A binder for this HTH araC/xylS-type domain-containing protein, from an unclassified Chryseobacterium, faces a mixed chemical problem. The mostly helical site sets greasy side chains among charged groups and exposed backbone, so covering the former risks stripping water from the latter without supplying new partners.

Target sequence: MSKEIGTDYQLIAAIQKHILQHKGTVSSKDLENFSGYSERHLERKFEDYLGISPKKYTNIIRLHYFLSLMNQGISKENLTTLSYRAGYSDQSHLIREFKKNIGLTPKQYVKTENKMAVNFIEL

Starting minibinder, 65 residues: MSEEEKLVSAFHIYHADLMHDLNLPKEEVEKRIKILEELVEKAKKYKKGKTMEKRLERLKKLYKR

Co-folded model of the target and the binder:
């Protein structure tokens, strides 16, 4: 672990990959243990370099993993199962996070012809 | 969520695709980079737009080699 300014990009990238590898299912304590930095230090670094907190980034990666699972299957039964596989406590938890970040429910999203997030910002 | 927050969230969803899935076809990589460029352009009116722009430029260097 390096404290030099030029290595902050590498530190943030390593933490991002760690979160990605665990599909967004990591705690604040895990990030502290992985990085060797406190939660507040990580919050400052993430804000400076990514524009969001580690918690928000982690939630986005969990949503990203859910999107990848959803591309593989489509059904209400699969939605509940996919929610648990992606680390959500239940389908309602997933729907809240999905709508918060994408602006649509998963059901609405599946019906959209263009599934790129950029279109949802204009809605 | 504010428009800025929505833009930042969308940016990181597509950015994660390009960080994680090394096997994406070149056409899919280019499509996602174009989407990221559009998100950055819309975000330029916000303070975090500069942060997103820096992240996008670093990502593009990885794929130019």
């Amino acid at each position: 672990m390096s404290k030099e300014i030029g290595t902050d990009y590498q530190l943030i990238a390593a933490i991002q990959k760690h979160i990605l590898q665990h599909k967004g299912t990591v705690s604040s304590k895990d990030l502290e243990n992985f990085s060797g930095y406190s939660e507040r230090h990580l919050e400052r670094k993430f804000e400076d370099y990514l524009g969001i907190s580690p918690k928000k980034y982690t939630n986005i990666i969990r949503l990203h993993y859910f999107l990848s699972l959803m591309n593989q299957g489509i059904s209400k039964e699969n939605l509940t199962t996919l929610s648990y596989r992606a680390g959500y406590s239940d389908q309602s938890h997933l729907i809240r996070e999905f709508k918060k970040n994408i602006g649509l429910t998963p059901k609405q999203y599946v019906k959209t012809e263009n599934k790129m997030a950029v279109n949802f910002i204009e809605l | 969520m504010s428009e800025e927050e929505k833009l930042v969230s969308a940016f990181h969803i597509y950015h994660a695709d390009l960080m994680h899935d090394l096997n994406l076809p070149k056409e899919e990589v280019e499509k996602r980079i174009k989407i990221l460029e559009e998100l950055v352009e819309k975000a330029k009116k916000y303070k975090k737009g500069k942060t997103m722009e820096k992240r996008l430029e670093r990502l593009k260097k990885l794929y130019k080699r």

At the start, binder helix 1 lies across the target's Ile52, Ile60 and His64, while helix 3 meets its Tyr9, Tyr49 and Leu50. All structures and binding outcomes here are computed estimates, not measurements. Each design is made from the incumbent, the best design so far, and compared with it.

## Design 1: position 19

What follows from changing Met19 to Leu in helix 1? The modelled interaction gets much weaker. Methionine touches the target's Gln16 and Leu20, whereas leucine reaches only Leu20. Despite new contacts elsewhere, this spot seems to suit the longer, flexible chain, and Met19 stays.

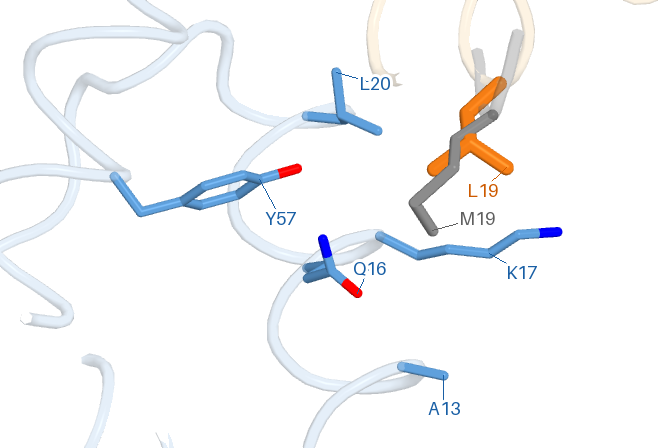
Met19 to Leu, with the old side chain gray, the new one orange, and target residues including Gln16 and Leu20 blue. Each close-up shows one of several predicted models, with close polar atoms joined by dashes; only those that persist from model to model count as bonds in the text.

## Design 2: position 55

How does Arg55 to Tyr fare in helix 3? It comes out ahead in the prediction and becomes the incumbent. Arginine rests against the target's Leu50. Tyrosine keeps that contact, adds the target's Tyr9 and hydrogen-bonds to its Gln16, so a ring with a polar tip plausibly suits this mixed patch. Elsewhere, binder Ile13 gains target Ile60, while binder His20 leaves target Leu20.

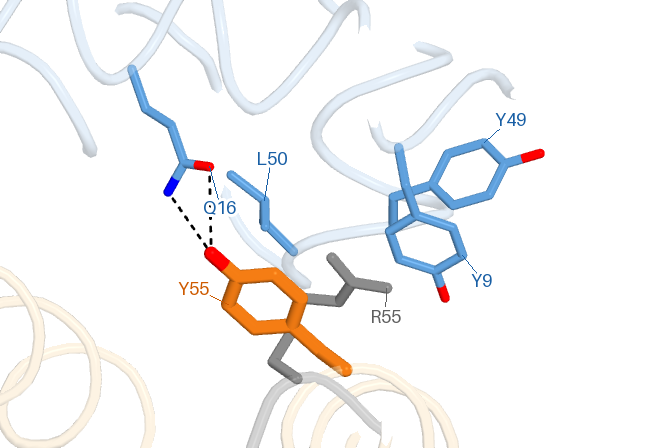
Arg55 to Tyr beside the target's Tyr9, Gln16 and Leu50.

## Design 3: positions 13, 39 and 48

What happens with Ile13 to Thr, Leu39 to Tyr and Lys48 to His? The design falls far behind in the prediction, with no reliable placement on the target. In the incumbent, Ile13 touches target Ile60 and Phe120, Leu39 touches target Ile121, and Lys48 hydrogen-bonds to the backbone of target Gly51. Disturbing any of these could be responsible, and all three edits are dropped.

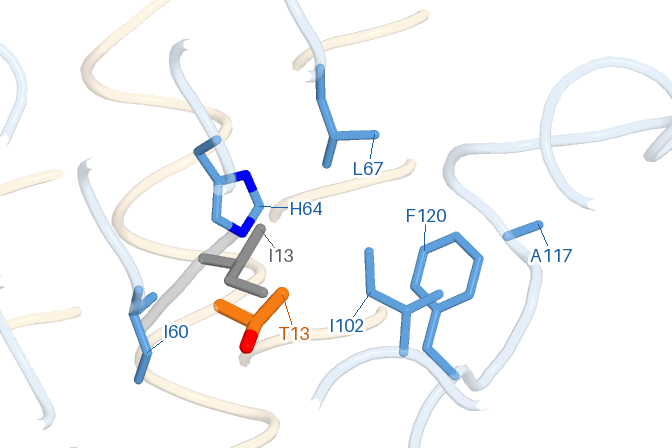
Ile13 to Thr near the target's Ile60, His64 and Phe120.

## Design 4: positions 54, 55 and 58

Where do Lys54 to Gln, Tyr55 to Arg and Arg58 to His leave the design? It finishes about level in the prediction, so the incumbent stands. Gln54 loses a marginal contact with target Tyr9, which His58 still touches. Arg55 lies against target Tyr9 and Leu50 and hydrogen-bonds to the backbone of target Tyr49, perhaps offsetting the lost bond to Gln16.

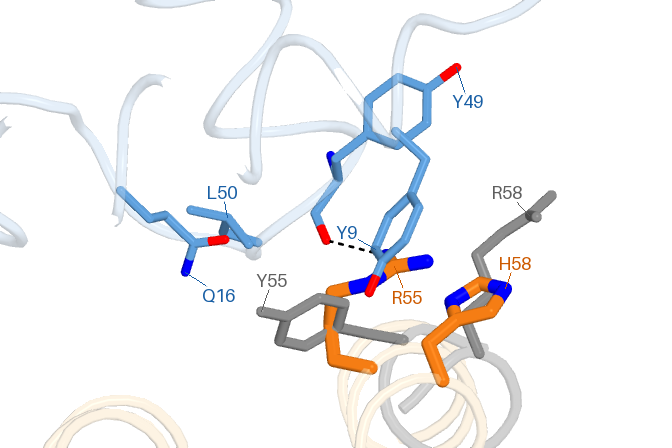
Tyr55 to Arg and Arg58 to His near the target's Tyr9, Tyr49 and Leu50.

## Design 5: positions 19, 20 and 55

What comes of combining Met19 to Arg, His20 to Phe and Tyr55 to Phe? The modelled interaction weakens greatly, and none is kept. Arg19 still meets target Leu20, and Phe20 spreads from target His64 onto Leu20, Lys23 and Tyr65. However, the binder shifts: Phe55, lacking a hydroxyl, loses target Gln16 as well as Tyr9, and Lys48 loses its hydrogen bond to target Gly51. No single edit can be blamed.

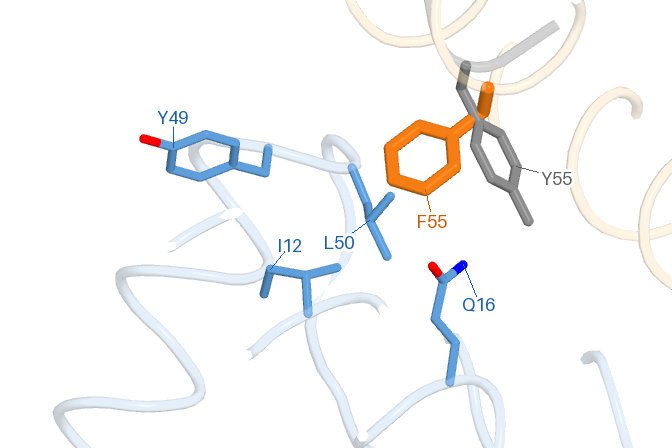
Tyr55 to Phe near the target's Gln16 and Leu50, with the old binder laid onto the new pose.

## Design 6: position 17

Does Asp17 to Asn in helix 1 make a difference? It puts the design far behind in the prediction. Aspartate hydrogen-bonds to the target's His64, whereas asparagine does so through its own backbone instead. The side chains are nearly the same size, which suggests that the charged carboxylate is the better partner for this histidine. Asp17 remains.

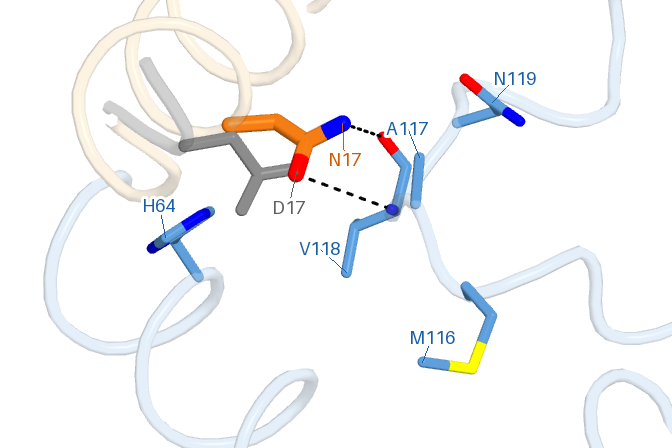
Asp17 to Asn beside the target's His64 and Met116.

## Design 7: position 17

And what about Asp17 to Val? The modelled interaction is much weaker, and the edit is discarded. No dependable pose emerges, so new contacts cannot be read. Valine's side chain cannot hydrogen-bond to target His64, however, which fits a preference for a carboxylate here.

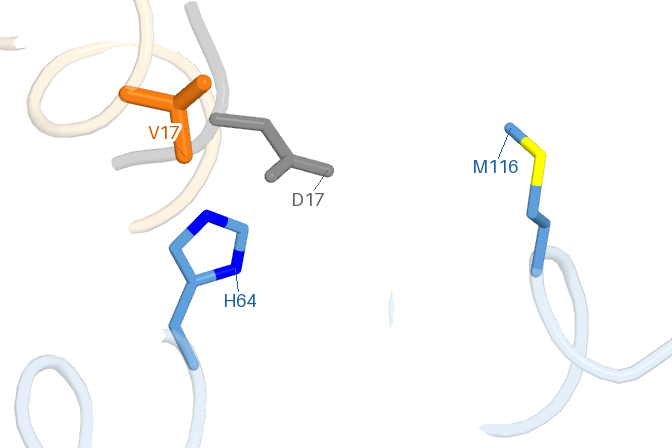
Asp17 to Val with the target's His64 and Met116.

## Design 8: positions 6, 51 and 58

How do Lys6 to Arg, Thr51 to Ile and Arg58 to Tyr perform together? The modelled interaction gets stronger, and all three enter the incumbent. Lys6 rests on target Leu123, while Arg6 only brushes that area. Ile51 retains the target's Tyr49 and Leu50, and Tyr58 retains its Tyr9. More hydrophobic side chains against the same partners may explain the gain, though no edit is tested alone.

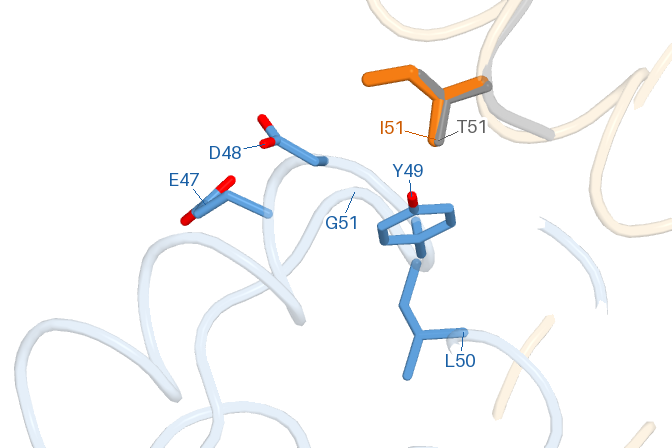
Thr51 to Ile beside the target's Tyr49 and Leu50.

## Design 9: positions 7, 48 and 55

What is the effect of Leu7 to Gln, Lys48 to Leu and Tyr55 to Glu? This design comes out far behind in the prediction and is set aside. Gln7 merely grazes target Ile121. Leu48 gives up lysine's salt bridge to target Glu47 and hydrogen bond to the Gly51 backbone, while Glu55 keeps only target Leu50. Binder His12 also loses its hold on that leucine. The lost polar links probably contribute, but their effects cannot be separated.

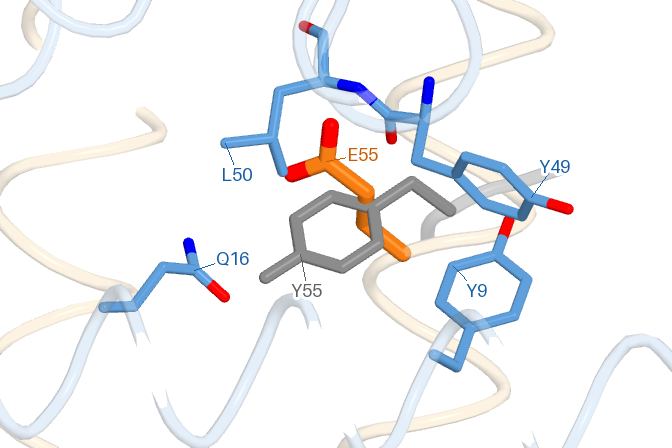
Tyr55 to Glu near the target's Tyr9, Gln16 and Leu50.

## Design 10: position 10

What does Ala10 to Gly do in helix 1? The modelled interaction is essentially unchanged. Alanine sits against the target's Phe120, which glycine scarcely reaches, so that methyl contact appears to be worth little. The incumbent keeps Ala10.

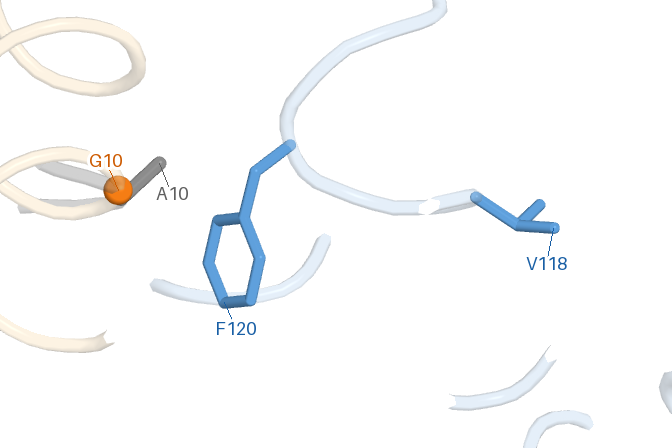
Ala10 to Gly beside the target's Val118 and Phe120.

## Design 11: position 55

How does Tyr55 to Ser compare? It roughly ties in the prediction, and Tyr55 stays. Serine loses the hydrogen bond to target Gln16 and only skims Tyr9, Tyr49 and Leu50. Other contacts rearrange, with binder Met19 gaining target Lys17 and binder Ile51 gaining target Gly51. These may compensate, but further contacts are lost too, leaving the tie without a clear explanation.

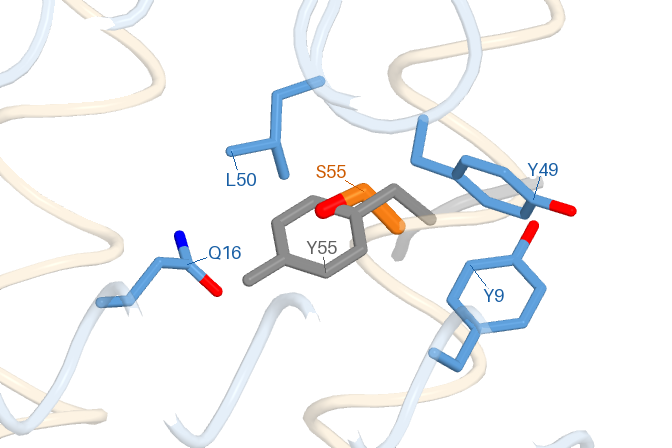
Tyr55 to Ser with the target's Tyr9, Gln16 and Leu50.

## Design 12: positions 6, 15 and 20

What results from Arg6 to Trp, His15 to Tyr and His20 to Val? The modelled interaction becomes far weaker, with no trustworthy pose, so the incumbent holds. Beforehand, Arg6 and His15 touch the target only lightly, and His20 leans on target His64. Two bulkier residues or the loss of that histidine contact could be at fault, but the cause is unresolved.

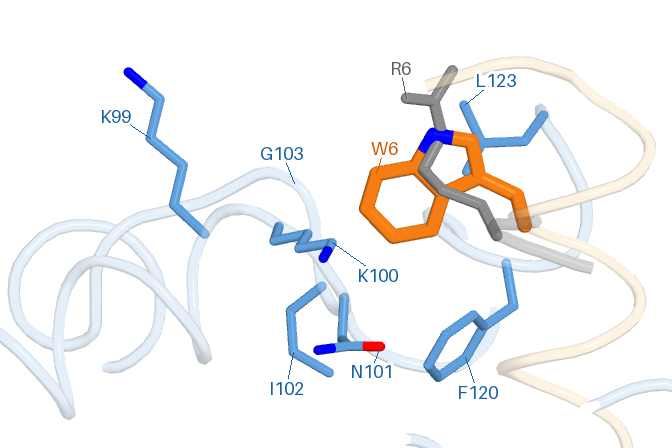
Arg6 to Trp near the target's Lys100, Asn101, Phe120 and Leu123.

## Design 13: position 51

Which way does Ile51 to Tyr move the prediction? The design lands far behind. Isoleucine nestles against the target's Tyr49 and Leu50, whereas tyrosine meets its Asp48 instead. Binder Tyr14 also loses contact with target Ala117. The ring seems too large for a spot that accepts threonine or isoleucine, and Ile51 is retained.

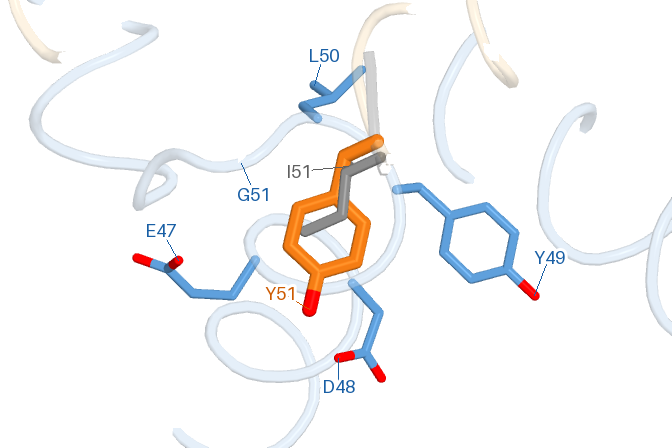
Ile51 to Tyr beside the target's Asp48, Tyr49 and Leu50.

## Design 14: position 39

Does Leu39 to Ile in helix 2 matter? The modelled interaction stays about as strong. Leucine makes only glancing contact with target Ile121, and isoleucine has no lasting partner, so there is apparently little to lose. The edit is not carried forward.

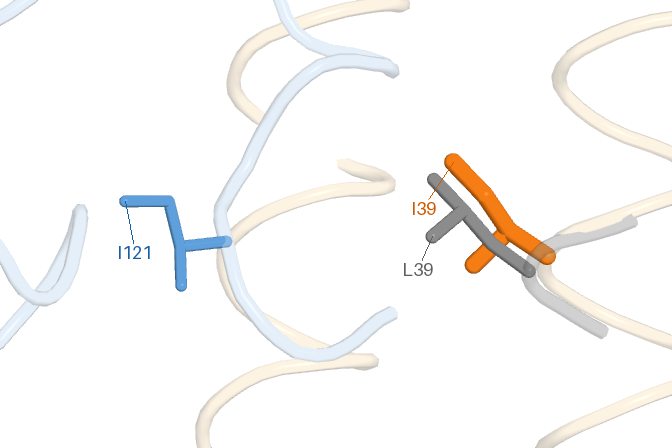
Leu39 to Ile near the target's Ile121.

## Design 15: position 13

What happens on changing Ile13 to Leu in helix 1? The modelled interaction gets stronger, making this the incumbent. Isoleucine touches the target's Ile60 and Phe120, while leucine keeps Ile60 and exchanges Phe120 for His64 and Leu67. Since the two are isomers, shape is the likely reason: branching farther from the backbone may fit this largely hydrophobic patch better.

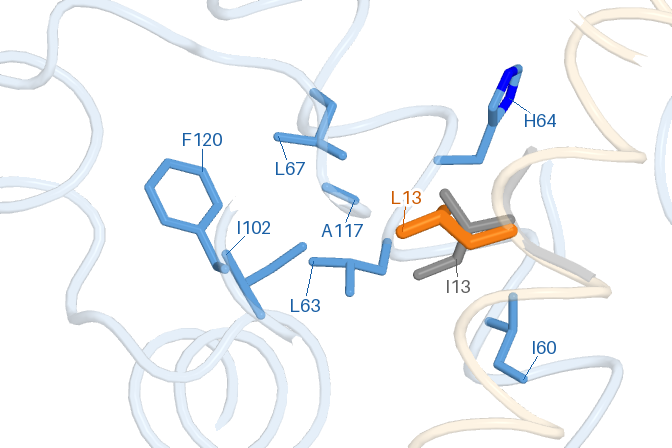
Ile13 to Leu among the target's Ile60, His64, Leu67 and Phe120.

## Design 16: position 31

How does Lys31 to Arg in helix 2 turn out? It draws about even in the prediction, and Lys31 remains. Neither side chain holds a stable contact with the target, and the positive charge is preserved, so the interface probably feels little difference.

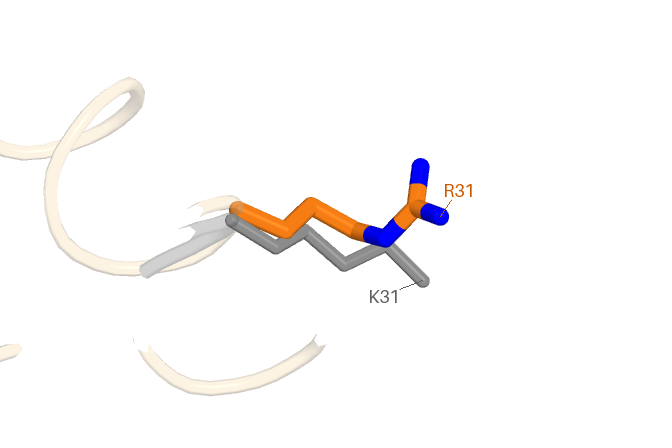
Lys31 to Arg, with no target residue close enough to be drawn.

## Design 17: position 55

Where does Tyr55 to Val place the design? It comes out behind in the prediction, so Tyr55 is kept. Valine loses target Tyr9 and the hydrogen bond to Gln16, and hardly reaches Tyr49 and Leu50. Binder Tyr14 also loses its contacts with target Val118. Because serine is tolerated, losing the ring cannot be the whole explanation. Valine's branching next to the backbone, often unfavorable in helices, may contribute.

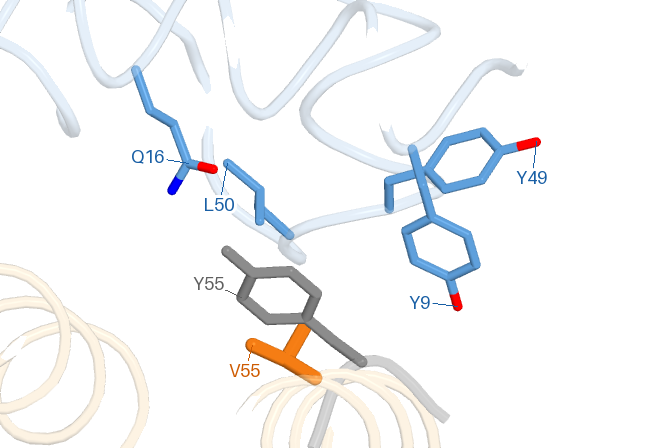
Tyr55 to Val near the target's Tyr9, Gln16, Tyr49 and Leu50.

## Design 18: position 9

What does Ser9 to Asn in helix 1 bring? The modelled interaction holds about steady, and Ser9 stays. Serine lightly touches the target's Ile52, Ile60 and Asn101, whereas asparagine presses on Ile60 and hydrogen-bonds to Asn101. Binder His12 meanwhile loses target Ile60, so gain and loss may cancel.

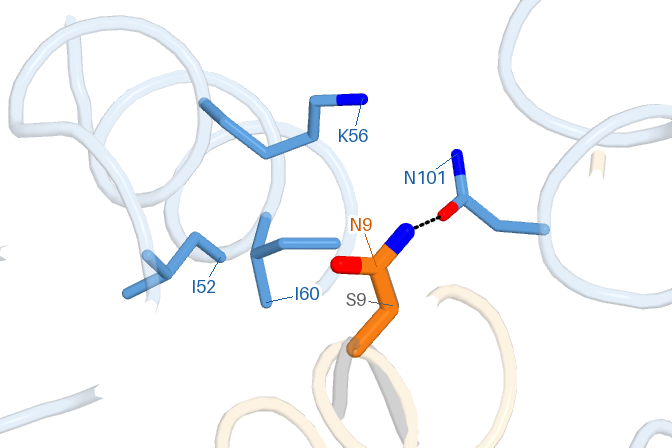
Ser9 to Asn beside the target's Ile52, Ile60 and Asn101.

## What the target favors

Design 15 is the best overall and comes out far ahead of the start in the prediction. It carries Lys6 to Arg, Ile13 to Leu, Thr51 to Ile, Arg55 to Tyr and Arg58 to Tyr.

Final sequence: MSEEERLVSAFHLYHADLMHDLNLPKEEVEKRIKILEELVEKAKKYKKGKIMEKYLEYLKKLYKR

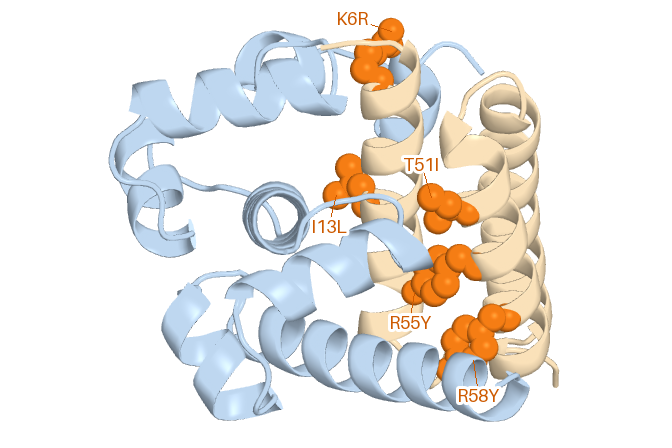
The final complex, with the target pale blue, the binder pale orange and side chains that differ from the start as orange spheres.

On binder helix 1, the predictions favor leucine at 13 against target Ile60, His64 and Leu67, aspartate at 17 to hydrogen-bond with His64, and flexible methionine at 19 across target Gln16 and Leu20. Binder His12 and Tyr14 combine packing with hydrogen bonds to the target's backbone, and Glu5 pairs with target Lys56, though no edit tests these three.

On helix 3, they favor a compact hydrophobic residue at 51 against target Tyr49 and Leu50, together with tyrosine at 58 against target Tyr9, although that gain is seen only jointly and alongside Arg6. Tyrosine suits position 55, but serine does about as well. Lysine at 48 links to target Glu47 and Gly51 and looks worth keeping, on the evidence of combined edits alone.

The predictions argue against asparagine or valine at 17, leucine at 19, tyrosine at 51 and valine at 55, and show little return from conservative swaps on helix 2. Overall, they favor closely fitting hydrophobic side chains and well-placed polar partners over added bulk.